Side-chain choices for a nanobody against a bacterial ubiquitin-like domain

The target is a bacterial protein containing a ubiquitin-like domain, and the sequence here may cover just one domain of it. The site spans a helix and the strands beside it.

Target sequence: MGKVRVTIMDTTGSKSQEASLPDDAPVRRIVAKLVQMMSLPTTGPDGQPMSYKFHHKASGTQLTDEQTLADANVQDGDVLRLQPEITAGRAIG

Starting nanobody (VHH): QLQLVESGGGLVQAGGSMRLSCAASRNIITYTVGWHRQAPGKQRELVAKISSGGPDYADSVKGRFTISRDNTKNTVYLQMNSLKVEDTAVYYCAALDPGSEYELWGQGTQVTVSS

A model of the two together, with the target as the first chain:
């Protein structure tokens, strides 16, 4: 299917990685693959689980895990910032 | 962590030779590694790639360019001979995870061929 070529940046904007990503996969799947390929941390300083969200610089929005890049109108050359989120040790509730 | 760093670019006279290197931070034997180039005002185009099935080349460079892999150094090379002014471009290394749509790119190295 279609692909989009983007620049992926860390939270500080000081490091970047250009990647070609599928435009029709859910963001959660894209992030999971990128964590694997780029060896990003999956735990925070306290050993708490950590996940990542995409912030789409051109639109100023954070993408949901269920969106595709096509849904968000991400275009070639756009910047996606990976924003780490430390998830609290959530019990079932 | 897979990172790709291109090196070896610069200025060369037409008819000359140059070798580009794409150094990977980890073993890349399972990846398909390609060299692409982008001239000013043009789209990025595949120049050569190397996979488990061996090398493949764009028609515009066959017989002049050779891609090779040294897995002991985690490095892919592009030997460029008989360079022409139209080979002037930024050259990018890219690693494609086989069987997926995901591809990571290096930052590029400038090659300038002067007449």
């Amino acid at each position: 299917m279609g692909k989009v070529r983007v620049t992926i940046m860390d939270t500080t904007g000081s490091k970047s990685q250009e990647a070609s990503l599928p435009d029709d996969a859910p963001v959660r799947r894209i992030v999971a693959k990128l964590v694997q390929m780029m060896s990003l941390p999956t735990t925070g300083p306290d050993g708490q689980p950590m996940s990542y969200k995409f912030h789409h610089k051109a639109s100023g929005t954070q993408l949901t895990d269920e969106q595709t890049l096509a849904d968000a109108n991400v275009q070639d050359g756009d910047v996606l910032r990976l924003q780490p989120e430390i998830t609290a040790g959530r019990a079932i509730g | 962590q897979l990172q790709l760093v291109e090196s070896g670019g610069g200025l060369v006279q037409a008819g000359g030779s140059m070798r580009l290197s794409c150094a990977a931070s980890r073993n890349i034997i399972t990846y398909t590694v390609g060299w692409h180039r982008q001239a000013p005002g043009k789209q990025r185009e595949l120049v050569a790639k190397i996979s488990s099935g061996g090398p493949d080349y764009a028609d515009s460079v066959k017989g002049r360019f050779t891609i090779s892999r040294d897995n002991t150094k985690n490095t892919v090379y592009l030997q460029m001979n008989s360079l022409k002014v139209e080979d002037t471009a930024v050259y990018y290394c890219a690693a494609l995870d086989p069987g997926s749509e995901y591809e990571l790119w290096g930052q590029g190295t400038q090659v300038t061929v002067s007449s």

The target's helix contributes I30, K33, L34, Q36, M37 and M38, its strands supply K3 and S16 through P22, and a loop adds K15. Numbering is sequential along each chain, with no antibody scheme applied. All structures and binding changes below come from computation, not experiment.

The first variant changes the nanobody's L to Y at position 104, in CDR3, where the leucine rests against target Q17 and M37. This is predicted to impair binding severely. No reliable pose emerges, so the new contacts are unknown, but the ring may be too bulky for the space.

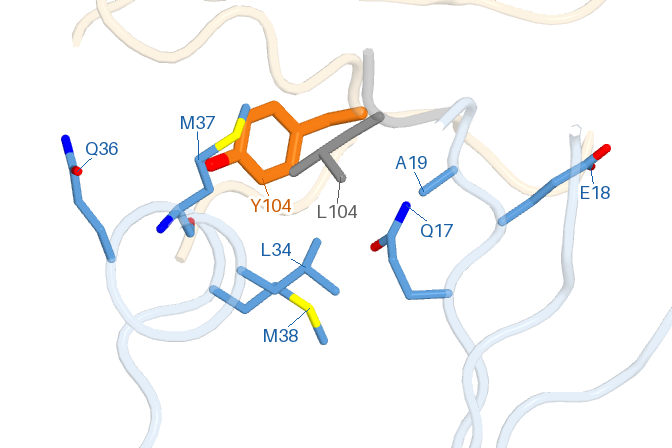
L (gray) to Y (orange) at position 104, overlaid on the earlier pose, with target residues including Q17, M37 and M38 in blue. These views use one predicted model apiece and draw its polar contacts as dashes; the text counts only contacts that most of the models share.

Next comes E to N at position 103, whose backbone hydrogen bonds to that of target S20. The variant is predicted to bind better and becomes the best design so far. The asparagine keeps the backbone bond, packs against S20 and hydrogen bonds to target K3. Binder S100 also gains a backbone hydrogen bond to K3, while binder D97 loses its salt bridge to target K33. The shorter amide probably fits this strand edge more neatly.

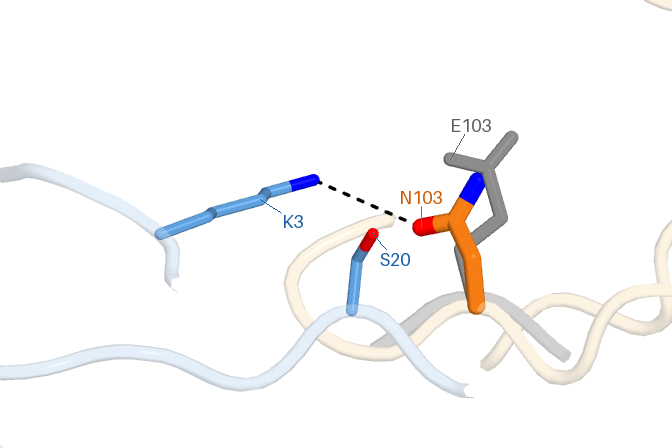
E to N at position 103, with target K3 and S20.

With N103 carried forward, a variant combines S to D at position 100 and E to I at position 101. The serine's backbone bonds to target K3, and the glutamate lies against target M1. The result is a large predicted loss. D100 retains the backbone bond, but I101 only grazes the target, and the hydrogen bonds from binder N103 to target K3 and binder W105 to target Q17 disappear. The loop may sit less well along the strand, though neither mutation can be blamed alone.

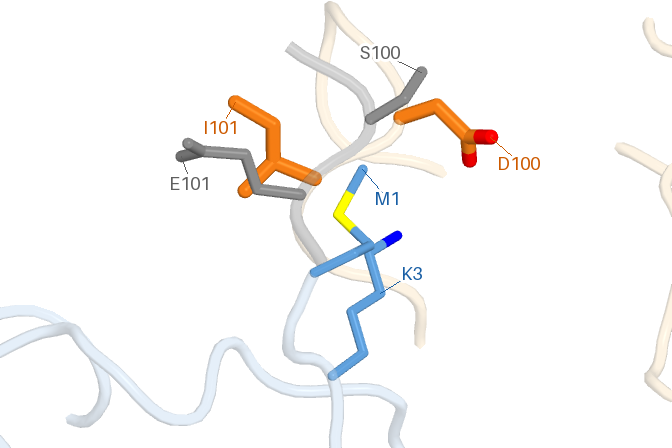
S to D at position 100 and E to I at position 101, with target M1 and K3.

Another pair is N to Y at position 103 and L to Y at position 104, replacing residues that touch target K3 and S20, and Q17 and M37, respectively. It underperforms badly in silico and yields no dependable pose. Two adjacent rings could crowd the interface.

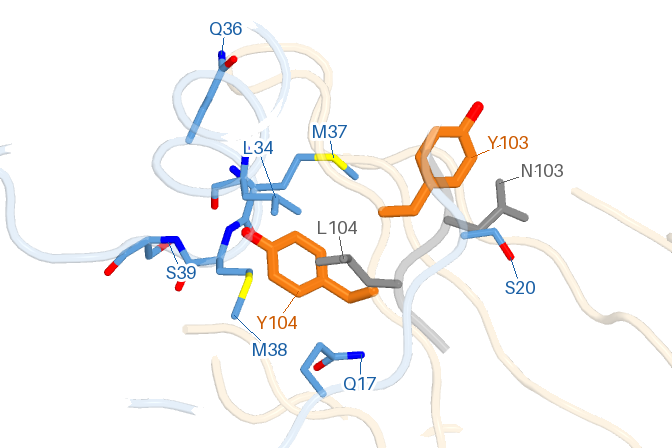
N to Y at position 103 and L to Y at position 104, overlaid on the earlier pose near target Q17, S20 and M37.

L to Y at position 104 is then tried alone, with N103 kept and the leucine again touching target Q17 and M37. Predicted binding is far worse, and the nanobody cannot be placed with confidence. This tyrosine is thus enough for a large loss with either E or N beside it, which suggests a problem of local fit.

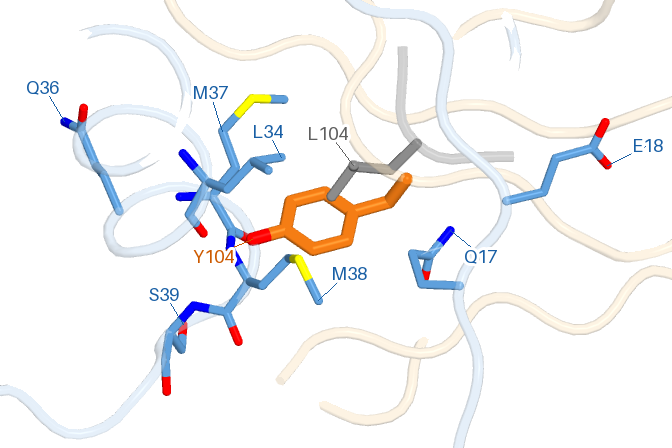
L to Y at position 104, overlaid on the earlier pose near target Q17, M37 and M38.

The next variant has E to G at position 101 and N to E at position 103. The old residues contact target M1, and K3 and S20, respectively. Together the mutations are predicted to impair binding greatly. G101 makes a backbone hydrogen bond to target K3 as binder S100 loses its own, and E103 keeps only the backbone pairing with S20. Both the lost asparagine contacts and glycine's flexibility could contribute.

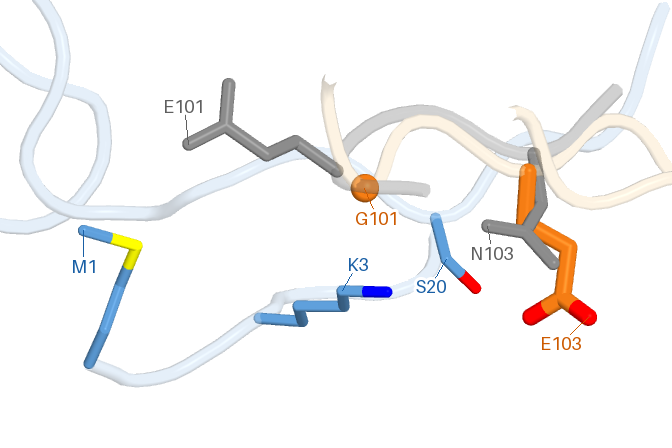
E to G at position 101 and N to E at position 103, with target M1, K3 and S20.

Earlier in CDR3, L to W at position 96 replaces a leucine that only brushes target M37. A large predicted loss follows, without a trustworthy pose. The leucine may support the loop's shape in a way that bulky tryptophan cannot.

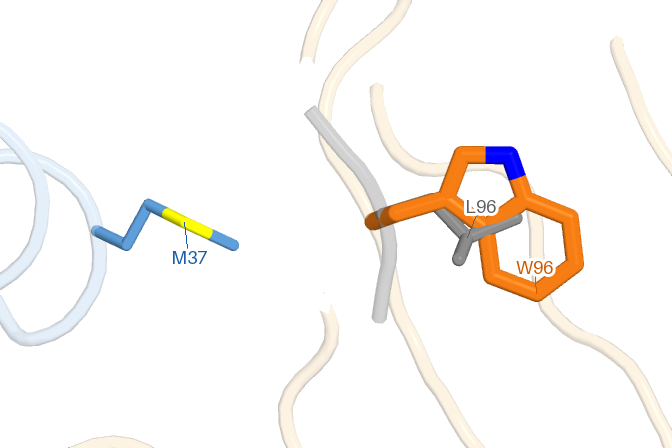
L to W at position 96, with target M37.

L to Y at position 96 puts a smaller ring at the same glancing contact with target M37. This variant is predicted to bind far worse. The tyrosine still hardly reaches M37, and binder Y102 loses its packing there, although binder D97 regains its salt bridge to target K33. Both aromatics plausibly disturb how CDR3 meets the helix.

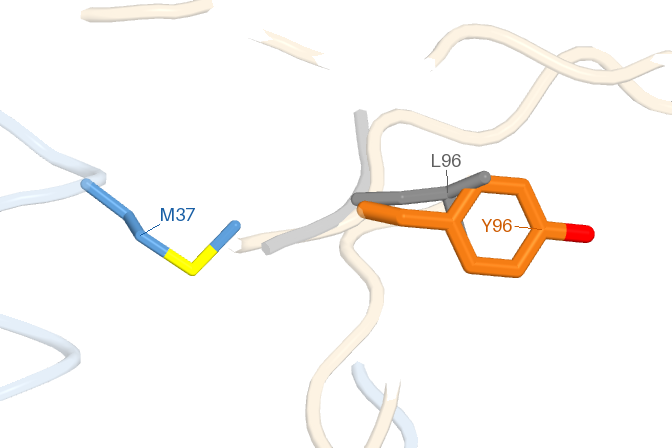
L to Y at position 96, with target M37.

With E to F at position 101, an aromatic replaces the glutamate lying against target M1. The variant strongly underperforms in silico, and its pose is uncertain. A hydrophobic ring may be poorly suited to this edge of the site.

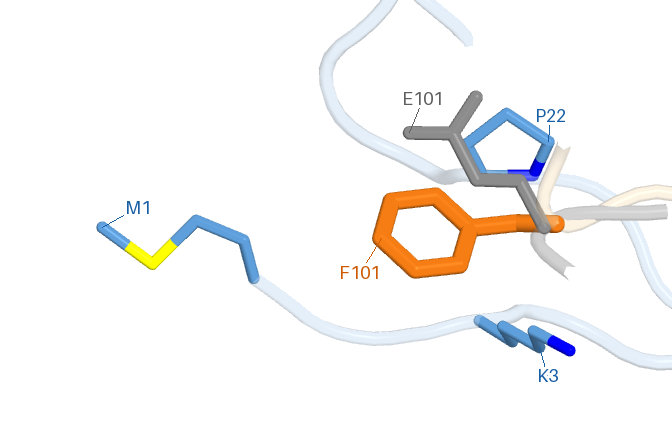
E to F at position 101, with target M1, K3 and P22.

In CDR1, R to M at position 26 removes a charged residue that just grazes target S39. It is predicted to improve binding, and M26 joins N103 in the best design so far. The methionine touches S39 just as lightly, and binder Y31 loses its packing against target M37, so the contacts do not explain the gain.

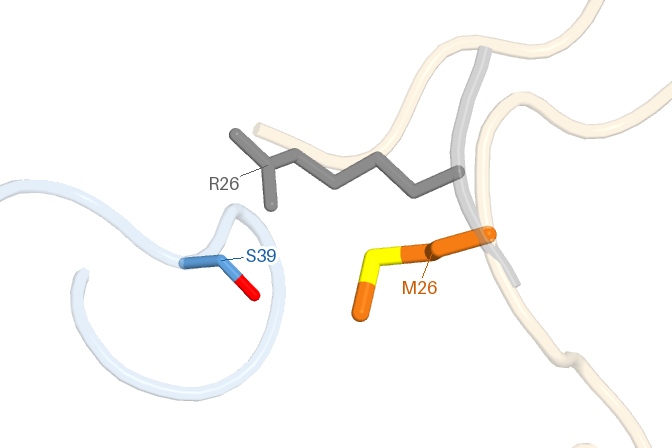
R to M at position 26, with target S39.

On that background, Y to D at position 102 comes with L to W at position 104. The tyrosine sits against target L21, P22, I30, K33 and M37, and the leucine against Q17, M37 and M38. The predicted loss is large, and no convincing pose remains. A charge on a hydrophobic patch and an oversized ring at 104 are both plausible causes.

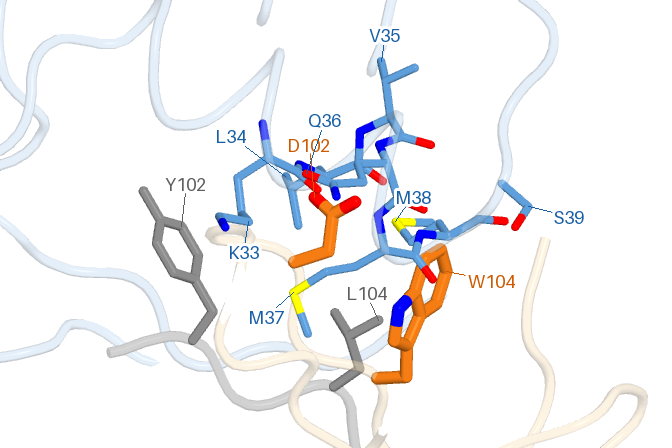
Y to D at position 102 and L to W at position 104, overlaid on the earlier pose near target K33, M37 and M38.

E to Q at position 101 neutralizes a glutamate that now only skims target K3, S20, L21 and P22. The mutation is predicted to impair binding sharply, leaving no reliable pose. Since glutamine is nearly the same size, the negative charge may matter, perhaps through attraction to K3.

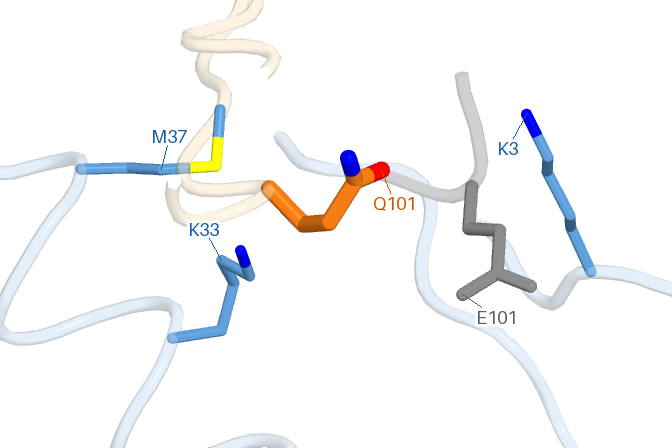
E to Q at position 101, overlaid on the earlier pose, with target K3, K33 and M37.

E to Y at position 101 replaces the same lightly contacting glutamate with a polar aromatic. It too is predicted to bind far worse, and its placement is unresolved. Every replacement tried here removes the charge, which could be their shared weakness.

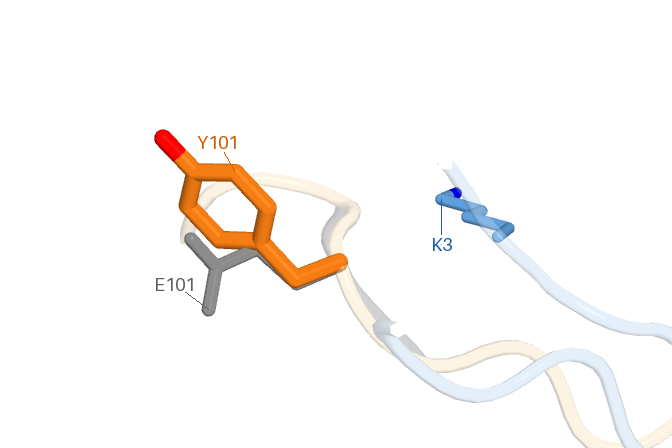
E to Y at position 101, with target K3.

The next variant pairs M to L at position 26 with Y to I at position 102. The methionine scarcely meets target S39, while the tyrosine covers target L21, P22, I30, K33 and M37. The pair outperforms the best design so far in silico, and both mutations are carried forward. I102 trades P22 for target L34 and keeps the other contacts, while L26 only grazes M37. Binder Q3 picks up target Q17 and M38, and binder Y31 packs against M37 again, though S100 and N103 lose their hydrogen bonds to target K3. Isoleucine may nestle better between helix and strand, but neither mutation is tested alone.

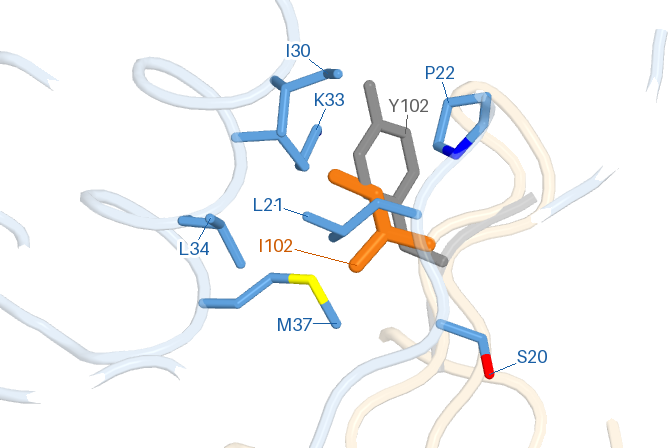
Y to I at position 102, with target residues including L21, I30, L34 and M37.

I to T at position 102 alters the residue now lodged among target L21, I30, K33, L34 and M37. This brings a large predicted loss and no credible pose. Threonine is also branched but is smaller and polar, so it probably covers this greasy patch poorly.

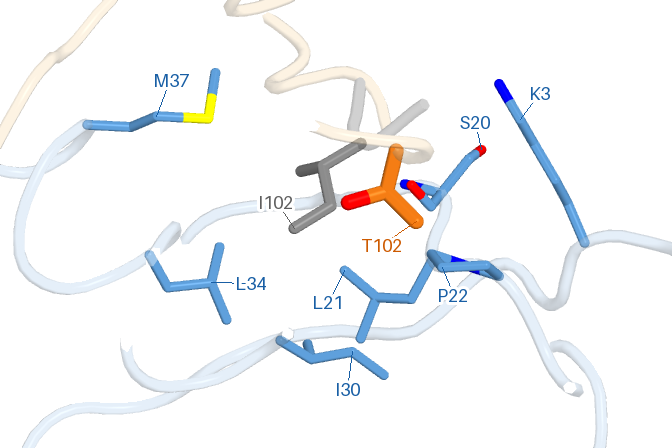
I to T at position 102, overlaid on the earlier pose near target L21, I30, L34 and M37.

S to I at position 100 enlarges a serine that now rests against target K33. The variant is predicted to bind worse. The isoleucine contacts target R29 and I30 instead, and that packing may not make up for losing a small polar residue beside the lysine.

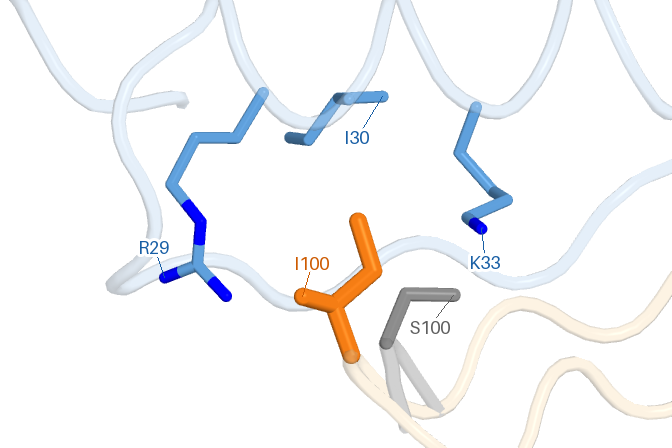
S to I at position 100, with target R29, I30 and K33.

N to K at position 103 changes a residue whose remaining contact is its backbone pairing with target S20. Predicted binding is essentially unchanged, and N103 stays. Lysine preserves the pairing, and binder E101 gains a salt bridge to target K3. A contact made through the backbone would explain why this swap is tolerated.

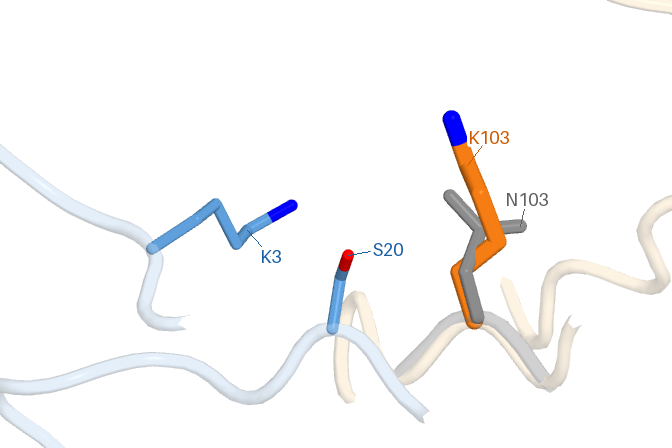
N to K at position 103, with target K3 and S20.

D to I at position 97 replaces an aspartate that touches target M37 and forms a salt bridge with target K33. It underperforms by a wide margin in silico. The isoleucine keeps only M37, while binder I102 loses target L34 and binder Q3 loses target Q17 and M38. The salt bridge may help seat this version of the loop, even though an earlier design improves without it.

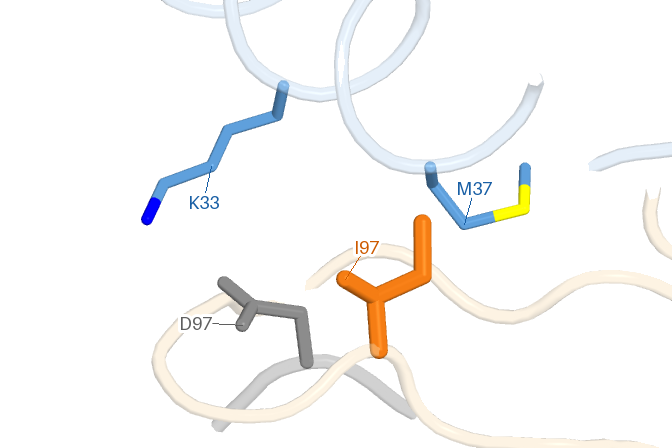
D to I at position 97, with target K33 and M37.

S to P at position 100 substitutes a rigid residue for the serine against target K33. It is predicted to impair binding. Proline still touches K33, and binder E101 gains a salt bridge to target K3, so the contacts do not account for the loss. Backbone strain is one possibility.

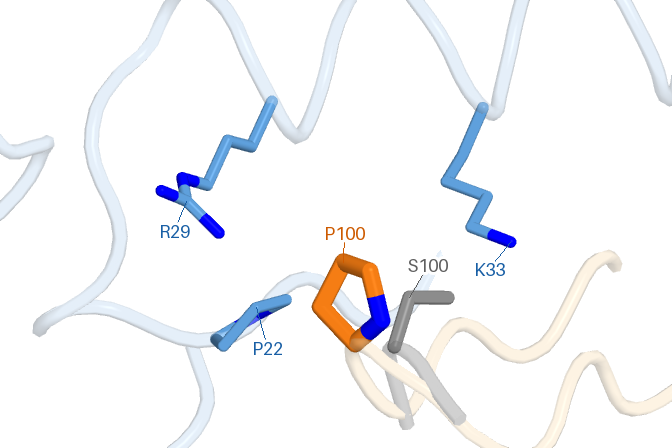
S to P at position 100, with target P22, R29 and K33.

The best design overall carries R to L at position 26, Y to I at position 102 and E to N at position 103. It is predicted to bind far better than the start, with a confidently modelled interface.

Final sequence: QLQLVESGGGLVQAGGSMRLSCAASLNIITYTVGWHRQAPGKQRELVAKISSGGPDYADSVKGRFTISRDNTKNTVYLQMNSLKVEDTAVYYCAALDPGSEINLWGQGTQVTVSS

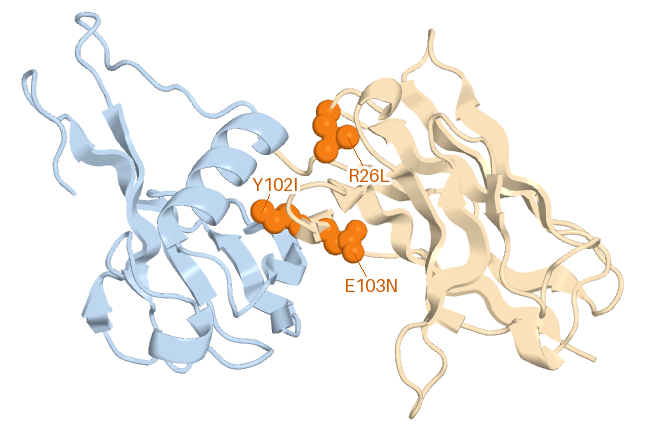
The final complex, with the target pale blue, the nanobody pale orange and side chains that differ from the start as orange spheres.

For this target, the predictions favor a CDR3 that pairs with the strand edge and lays aliphatic side chains against the helix. Binder N103 and framework W105 make the backbone bonds to target S20 and E18. Isoleucine at 102 covers the hydrophobic patch around target L21, I30, L34 and M37, and leucine at 104 fits against Q17 and M37. Around that core, they favor aspartate at 97 and serine at 100 by target K33, glutamate at 101 near target K3, asparagine or lysine at 103, and methionine or leucine at 26. They argue against aromatics at 96 and 104, small polar or acidic residues at 102, isoleucine or proline at 100, and removing the negative charge at 97 or 101.